# Side-chain requirements of a nanobody designed against a DUF1653 protein

The target is a DUF1653 domain-containing protein from *Succinivibrio*, possibly represented here by a single domain. Its binding site consists mostly of strands and mixes hydrophobic with acidic residues.

Target sequence: MNRELPKEWEVWKHFKGVDYTIICIGHHSETGEKMVVYAKTKYIQLGDDDIDISWEGEPCIKPLKMFMSEVDHVKYPDVKQKYRFEKFEMVEE

Starting nanobody: QVQLVESGGGLVQPGRSLRLSCAASGYGSGFGYMAWYRQAPGKQRELVASITALGKINYADSVKGRFTISRDNGKNTVYLQMNSLKPEDTAVYYCNVGAKSYWGQGTQVTVSS

Backbone model:
Amino acid sequence: MNRELPKEWEVWKHFKGVDYTIICIGHHSETGEKMVVYAKTKYIQLGDDDIDISWEGEPCIKPLKMFMSEVDHVKYPDVKQKYRFEKFEMVEE
Amino acid sequence: QVQLVESGGGLVQPGRSLRLSCAASGYGSGFGYMAWYRQAPGKQRELVASITALGKINYADSVKGRFTISRDNGKNTVYLQMNSLKPEDTAVYYCNVGAKSYWGQGTQVTVSS
């Protein structure tokens, strides 16, 4: 697997269409399992062509392995996205 | 509840440097846009510098080349390095996060001989 791990403030798109902002990566204190902490992205218009992001609400926490895993296409045959979360970059021209 | 704590202001001679810090804290929110504004006596508050989570930085013309804005995402902290300070930079400096949503108390910067 050649995908880079999530980094703080990156936006990752869930296959159901919701964008999430990465808050941090930590570990389960008992098992050592790596965990991703993330929250729903809020897009903020700063000017006519300027967009930035924030997040708000109770954070979600998911094991890193599950966060990085593929969509179950037997269960979701119409989903085109390969991975459950895919990195989304906003390119400013 | 978002709390903004500014620090680093003070009285300095012209040509010297100061570094301002603003730490944002609060459960359940994270802000991409962070900025410094200033207000001199009898003047309107003006933008000094801003930085976004997406990496866009803006400076007021009067501070370009002298001031540098930066951020530490792990500490939710924005910095303003102010070099080559002039008497005209004297003002109360305010931290702003969330594109005008939250403001700090302000920290006084005074540049005089």

Each chain is numbered sequentially, without an antibody numbering scheme. All structures and binding changes are computed predictions rather than measurements.

Initially, Gly28, Gly30 and Gly32 in the nanobody's CDR1 loop form backbone-to-backbone hydrogen bonds with target Gly57, Trp55 and Ile53, respectively, while CDR2 lies against target Trp9, Asp50 and Asp52. Each mutant is built from, and compared with, the baseline, meaning the best design so far.

## 1. p.Ser29Phe, p.Gly30Arg and p.Phe31Tyr

These CDR1 substitutions are predicted to be harmful. Binder Ser29 and Phe31 only graze the target, but they flank the backbone bond from Gly30 to target Trp55. Larger side chains may disturb this pairing, although the mutant cannot be placed reliably enough to tell.

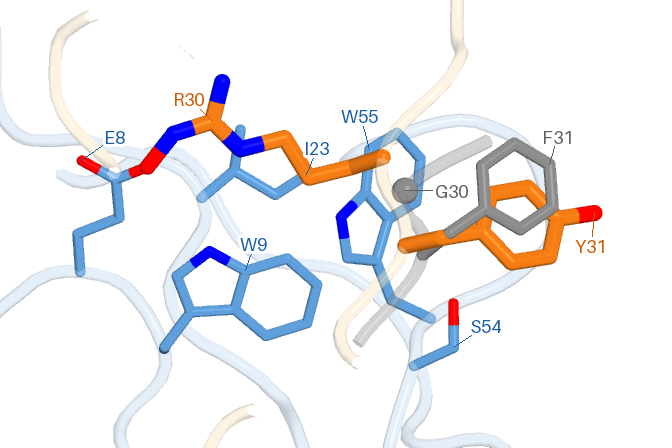
p.Gly30Arg and p.Phe31Tyr near target Trp9, Ser54 and Trp55, with old side chains gray, new ones orange and target residues blue. Throughout, dashed lines are the polar contacts of just the one model drawn; the text follows the consensus of the predictions, so the two can differ.

## 2. p.Gly28Lys, p.Ser29Leu and p.Thr52His

Predicted affinity decreases with this combination. In the baseline, Gly28 bonds to target Gly57, Ser29 makes little contact, and CDR2 Thr52 rests on target Asp52. All three replacements add bulk, but without a dependable model of the complex the cause remains open.

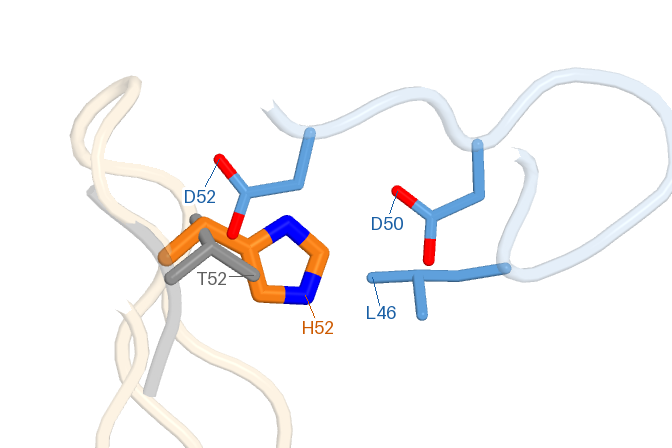
p.Thr52His beside target Leu46, Asp50 and Asp52.

## 3. p.Phe31Leu, p.Lys56Asp and p.Ala99Ile

Together these are predicted to weaken binding, and no clear binding mode emerges. Binder Phe31 and CDR3 Ala99 have only marginal contacts, whereas CDR2 Lys56 forms a salt bridge with target Asp50. Aspartate plausibly turns that attraction into repulsion, though its effect is not isolated.

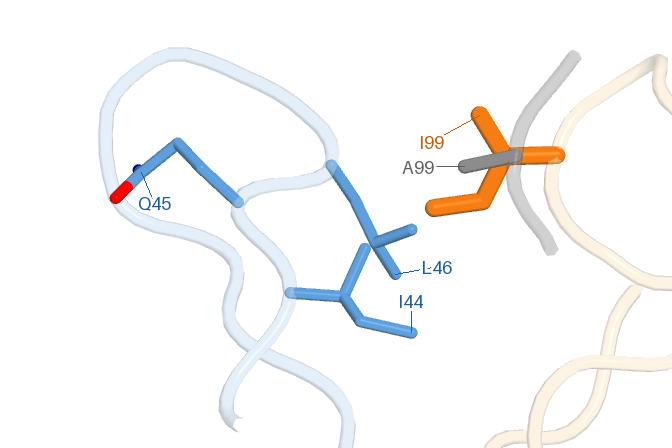
p.Ala99Ile beside target Ile44, Gln45 and Leu46.

## 4. p.Gly28Asp, p.Phe31Asp and p.Lys56Ile

The modelled interaction gets weaker, and its geometry is uncertain. Isoleucine cannot maintain the salt bridge from binder Lys56 to target Asp50, and the CDR1 aspartates bring negative charge toward an already acidic site. Either could contribute.

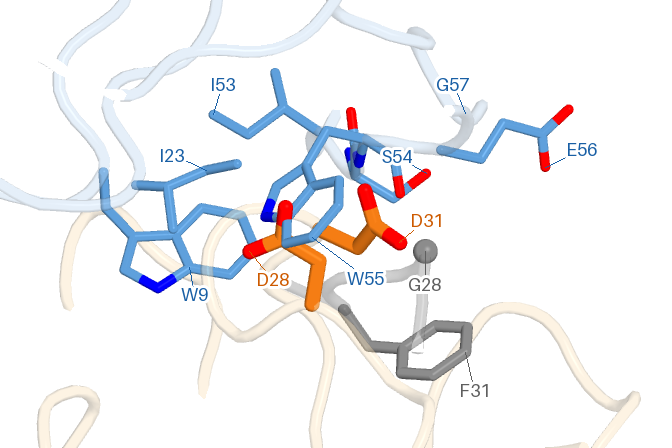
p.Phe31Asp and p.Gly28Asp, laid onto the baseline pose, near target Trp9, Trp55, Glu56 and Gly57.

## 5. p.Gly30Arg, p.Gly32Arg and p.Tyr33Phe

This set is predicted to be deleterious. Both binder glycines pair with the target strand, and Tyr33 lies against target Leu46. Phenylalanine preserves the ring, while the arginines might crowd the paired backbones, but no trustworthy structure confirms this. The starting design remains the baseline.

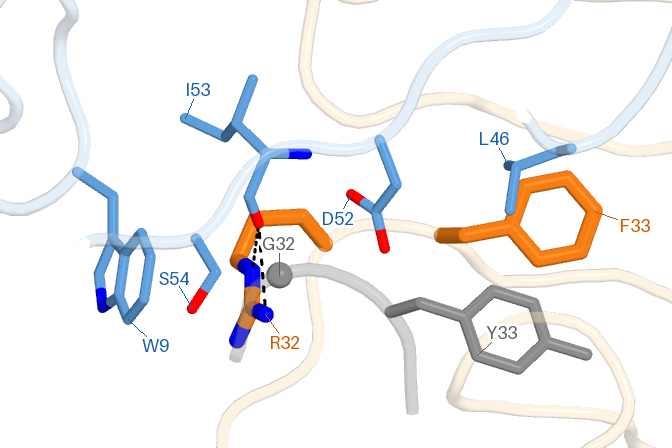
p.Gly32Arg and p.Tyr33Phe near target Leu46, Asp52 and Ile53.

## 6. p.Thr52Lys

Predicted affinity increases greatly with this single CDR2 substitution. Threonine merely rests on target Asp52. Lysine contacts target Leu46 and Asp52, forms salt bridges with Asp50 and Glu92, and hydrogen-bonds to the Ile51 backbone. Its length and positive charge appear well suited to this acidic patch.

Elsewhere, binder Tyr33 gains contact with target Asp52, while binder Lys56 loses its bridge to target Asp50 and framework Asn73 leaves target Trp9. The mutant becomes the baseline.

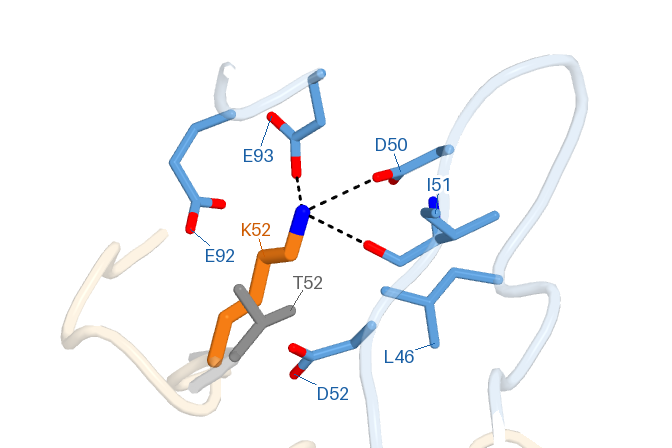
p.Thr52Lys among target Leu46, Asp50, Ile51, Asp52 and Glu92.

## 7. p.Ser29Phe, p.Gly30Arg and p.Ala99Gly

These substitutions are predicted to weaken binding. Binder Arg30 keeps the backbone bond to target Trp55 and adds packing against Trp9 and Trp55, while binder Phe29 and Gly99 remain peripheral. Binder Lys52 loses contact with target Leu46, but these mixed changes do not clearly explain the decline.

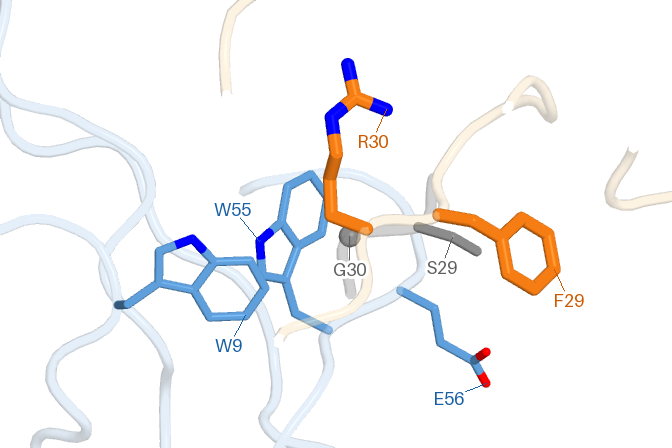
p.Gly30Arg and p.Ser29Phe beside target Trp9, Trp55 and Glu56.

## 8. p.Gly28Arg, p.Tyr33Ser and p.Gly98Asn

The combination is predicted to be harmful. Binder Arg28 retains its backbone bond and adds contact with target Gly57 and Glu58, and CDR3 Asn98 meets target Ile44. Binder Ser33, however, lacks tyrosine's packing against target Leu46 and Asp52. Losing the ring may outweigh the added contacts.

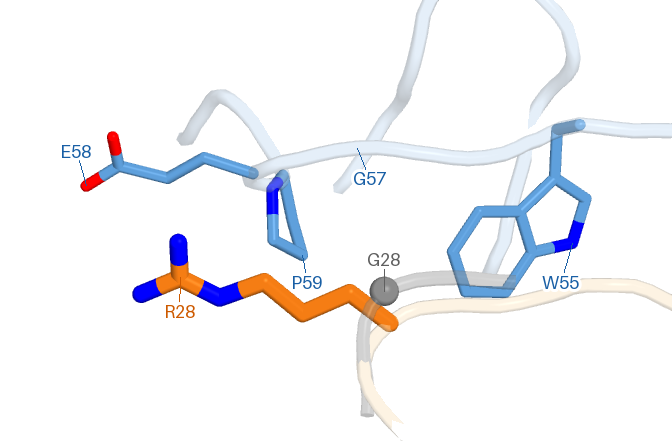
p.Gly28Arg near target Trp55, Gly57 and Glu58.

## 9. p.Ala53Arg

This CDR2 substitution is predicted to be neutral. Arginine preserves alanine's contacts with target Trp9, Asp52 and Ile53, adding a salt bridge to Asp52 and a hydrogen bond to the Trp9 backbone. The cost of ordering and desolvating a long, charged side chain may offset these gains. The baseline is unchanged.

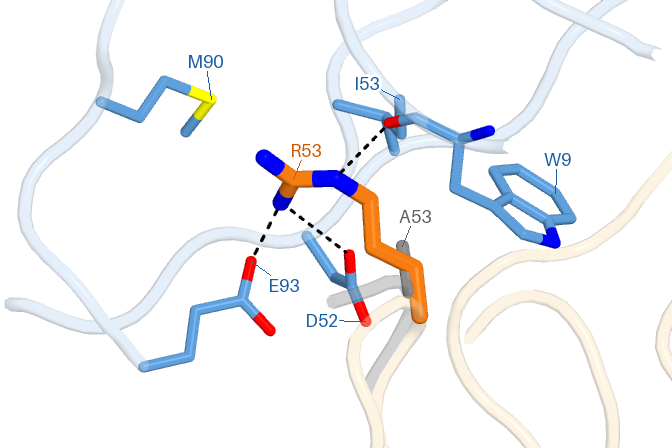
p.Ala53Arg among target Trp9, Asp52, Ile53 and Met90.

## 10. p.Gly28Pro, p.Ala53Arg and p.Ser101Glu

The modelled interaction gets stronger, and all three substitutions are carried forward. Binder Pro28 keeps the backbone bond to target Gly57 and now packs against it. Its neighbours Tyr27 and Ser29 settle onto target Glu56, perhaps because proline stiffens CDR1. Binder Arg53 again reaches the target Trp9 backbone. In CDR3, Glu101 replaces an unengaged serine and forms a salt bridge with target Lys42, despite lying near target Glu56.

Binder Tyr33 and Lys52 lose hydrogen bonds to target Asp52 and Ile51, respectively. Since Arg53 alone appears neutral, the gain probably requires at least one companion substitution.

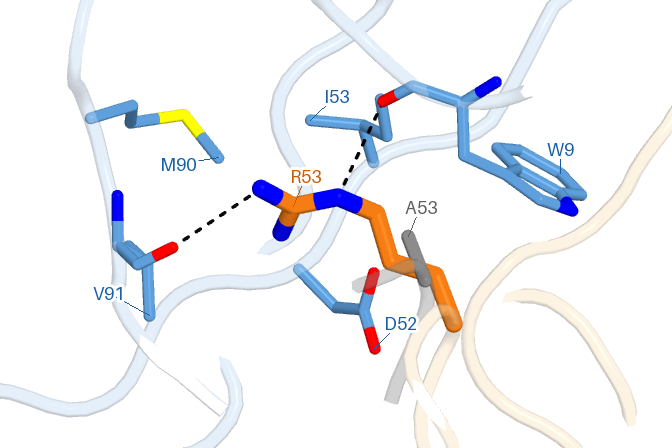
p.Ala53Arg near target Trp9, Asp52, Ile53 and Val91.

## 11. p.Ser29Lys, p.Gly55Lys and p.Glu101Tyr

Predicted affinity decreases sharply, with no credible bound arrangement. Tyrosine cannot reproduce the salt bridge to target Lys42, and the lysines replace small binder residues: Ser29, which contacts target Glu56, and Gly55, which has no stable contact. Crowding in CDR1 or strain in CDR2 is possible.

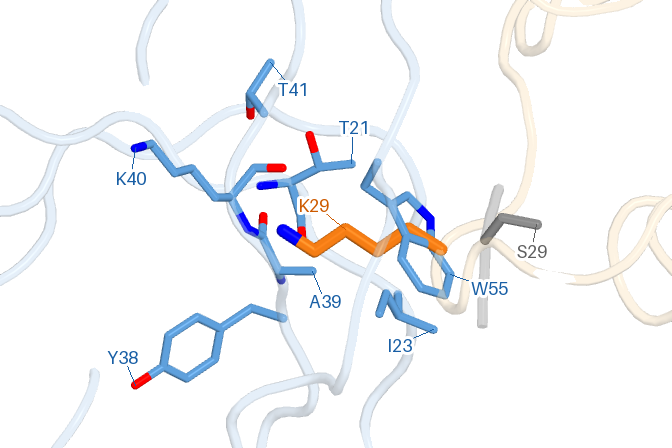
p.Ser29Lys, laid onto the baseline pose, near target Ile23, Tyr38, Lys40 and Trp55.

## 12. p.Tyr27Glu, p.Asn58Asp and p.Tyr102Glu

These acidic substitutions are predicted to be beneficial and enter the baseline. The contacts do not explain why. CDR1 Glu27 trades packing on target Glu56 and Gly57 for a like charge near Glu56, CDR3 Glu102 gives up tyrosine's hydrogen bond and packing with that same glutamate, and CDR2 Asp58 remains unengaged. Binder Lys52, Arg53 and Glu101 also lose their respective links to target Leu46, the Trp9 backbone and Lys42.

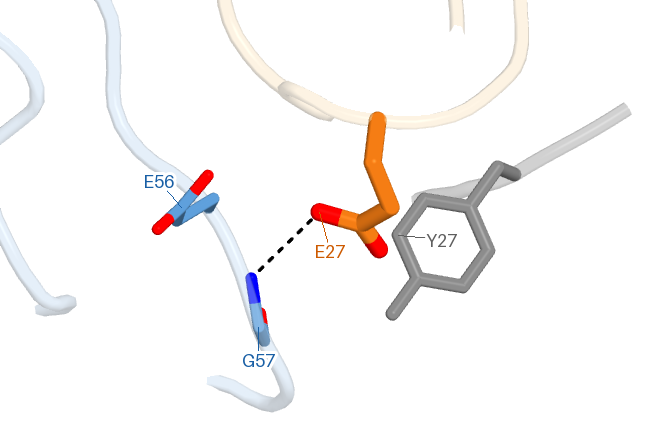
p.Tyr27Glu beside target Glu56 and Gly57, with the previous binder laid onto the new pose.

## 13. p.Lys52His

This substitution alone is predicted to be strongly deleterious, leaving no reliable complex. In the baseline, binder Lys52 forms a salt bridge with target Asp50. Histidine is shorter and mostly uncharged at neutral pH, so, like the original threonine, it probably lacks the necessary reach and charge.

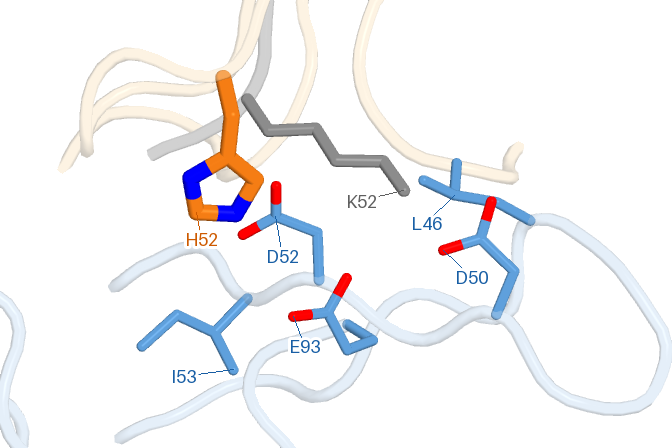
p.Lys52His, laid onto the baseline pose, near target Leu46, Asp50 and Asp52.

## 14. p.Pro28Val, p.Phe31Val and p.Tyr33Phe

The modelled interaction gets much weaker, and the nanobody's placement becomes uncertain. In this baseline, Pro28 and Phe31 only brush the target, while Tyr33 lies against target Leu46 and Asp52. The branched valines may reshape CDR1, or the tyrosine hydroxyl may matter; these effects cannot be separated.

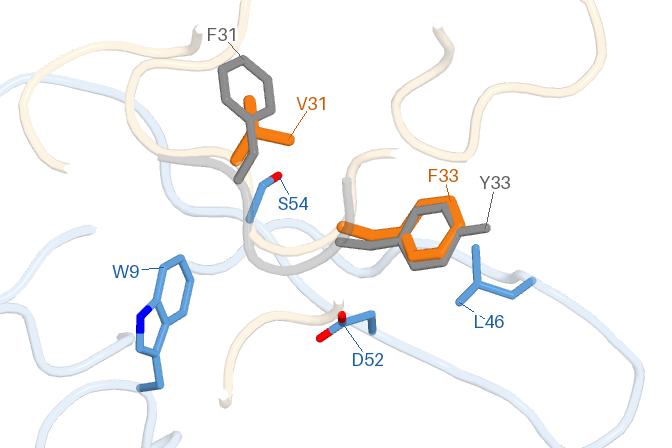
p.Tyr33Phe and p.Phe31Val near target Trp9, Leu46, Asp52 and Ser54.

## 15. p.Gly98Ser

This CDR3 substitution is predicted to be harmful. Glycine skims target Ile44, Gln45 and Leu46, and serine only Ile44. The cost may be indirect: binder Arg53 loses its packing and salt bridge with target Asp52, although binder Pro28, Lys52 and Leu54 gain contacts.

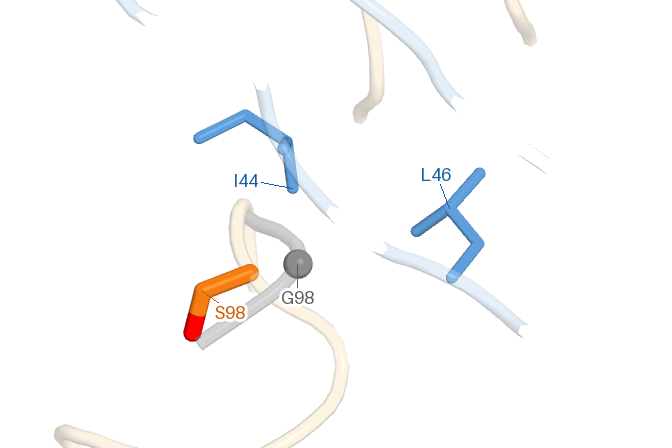
p.Gly98Ser beside target Ile44 and Leu46.

## 16. p.Glu27Ile, p.Tyr33Gln and p.Arg53Tyr

This set is predicted to weaken binding greatly, and yields no convincing complex. Isoleucine removes a like charge near target Glu56, but glutamine lacks the ring that covers target Leu46, and tyrosine cannot replace arginine's salt bridge to target Asp52. These losses plausibly dominate.

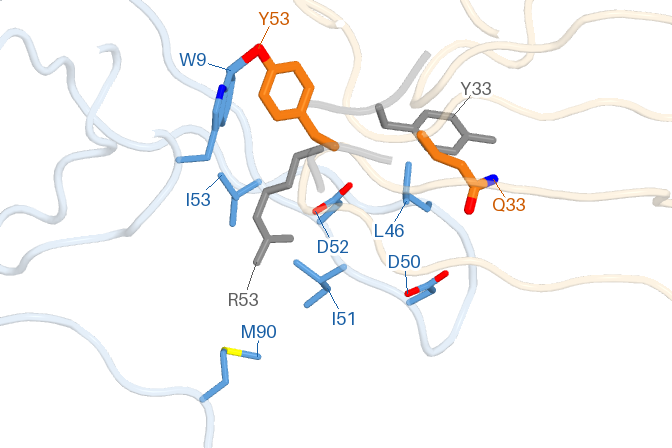
p.Arg53Tyr and p.Tyr33Gln among target Trp9, Leu46, Asp52 and Met90.

## The final design and the target's preferences

The best design is mutant 12, which carries p.Tyr27Glu, p.Gly28Pro, p.Thr52Lys, p.Ala53Arg, p.Asn58Asp, p.Ser101Glu and p.Tyr102Glu. Its predicted binding is far stronger than that of the starting nanobody, and its interface is modelled with moderate confidence.

Final sequence: QVQLVESGGGLVQPGRSLRLSCAASGEPSGFGYMAWYRQAPGKQRELVASIKRLGKIDYADSVKGRFTISRDNGKNTVYLQMNSLKPEDTAVYYCNVGAKEEWGQGTQVTVSS

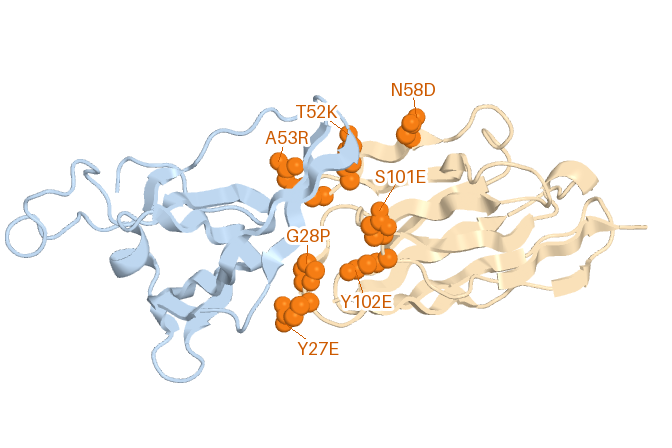
The final complex, with the target pale blue, the binder pale orange and side chains that differ from the start as orange spheres.

The predictions favor a binder that pairs its backbone with the target strand and directs long, positive side chains at target Asp50 and Asp52. Binder Lys52 has the clearest support. Binder Arg53 bridges to target Asp52 and lies against Trp9, Ile53 and Met90, although it brings no predicted gain alone. In CDR1, Gly30 and Gly32 supply the backbone pairing, and Tyr33 provides a ring against target Leu46. Proline at binder position 28 and acidic residues at 27, 58, 101 and 102 are supported only in combination.

The predictions disfavor histidine or threonine at binder position 52 and even a small enlargement of Gly98. More tentatively, because these substitutions occur only in groups, they argue against arginine at binder positions 30 and 32 and against replacing Ser29, Phe31 or Tyr33.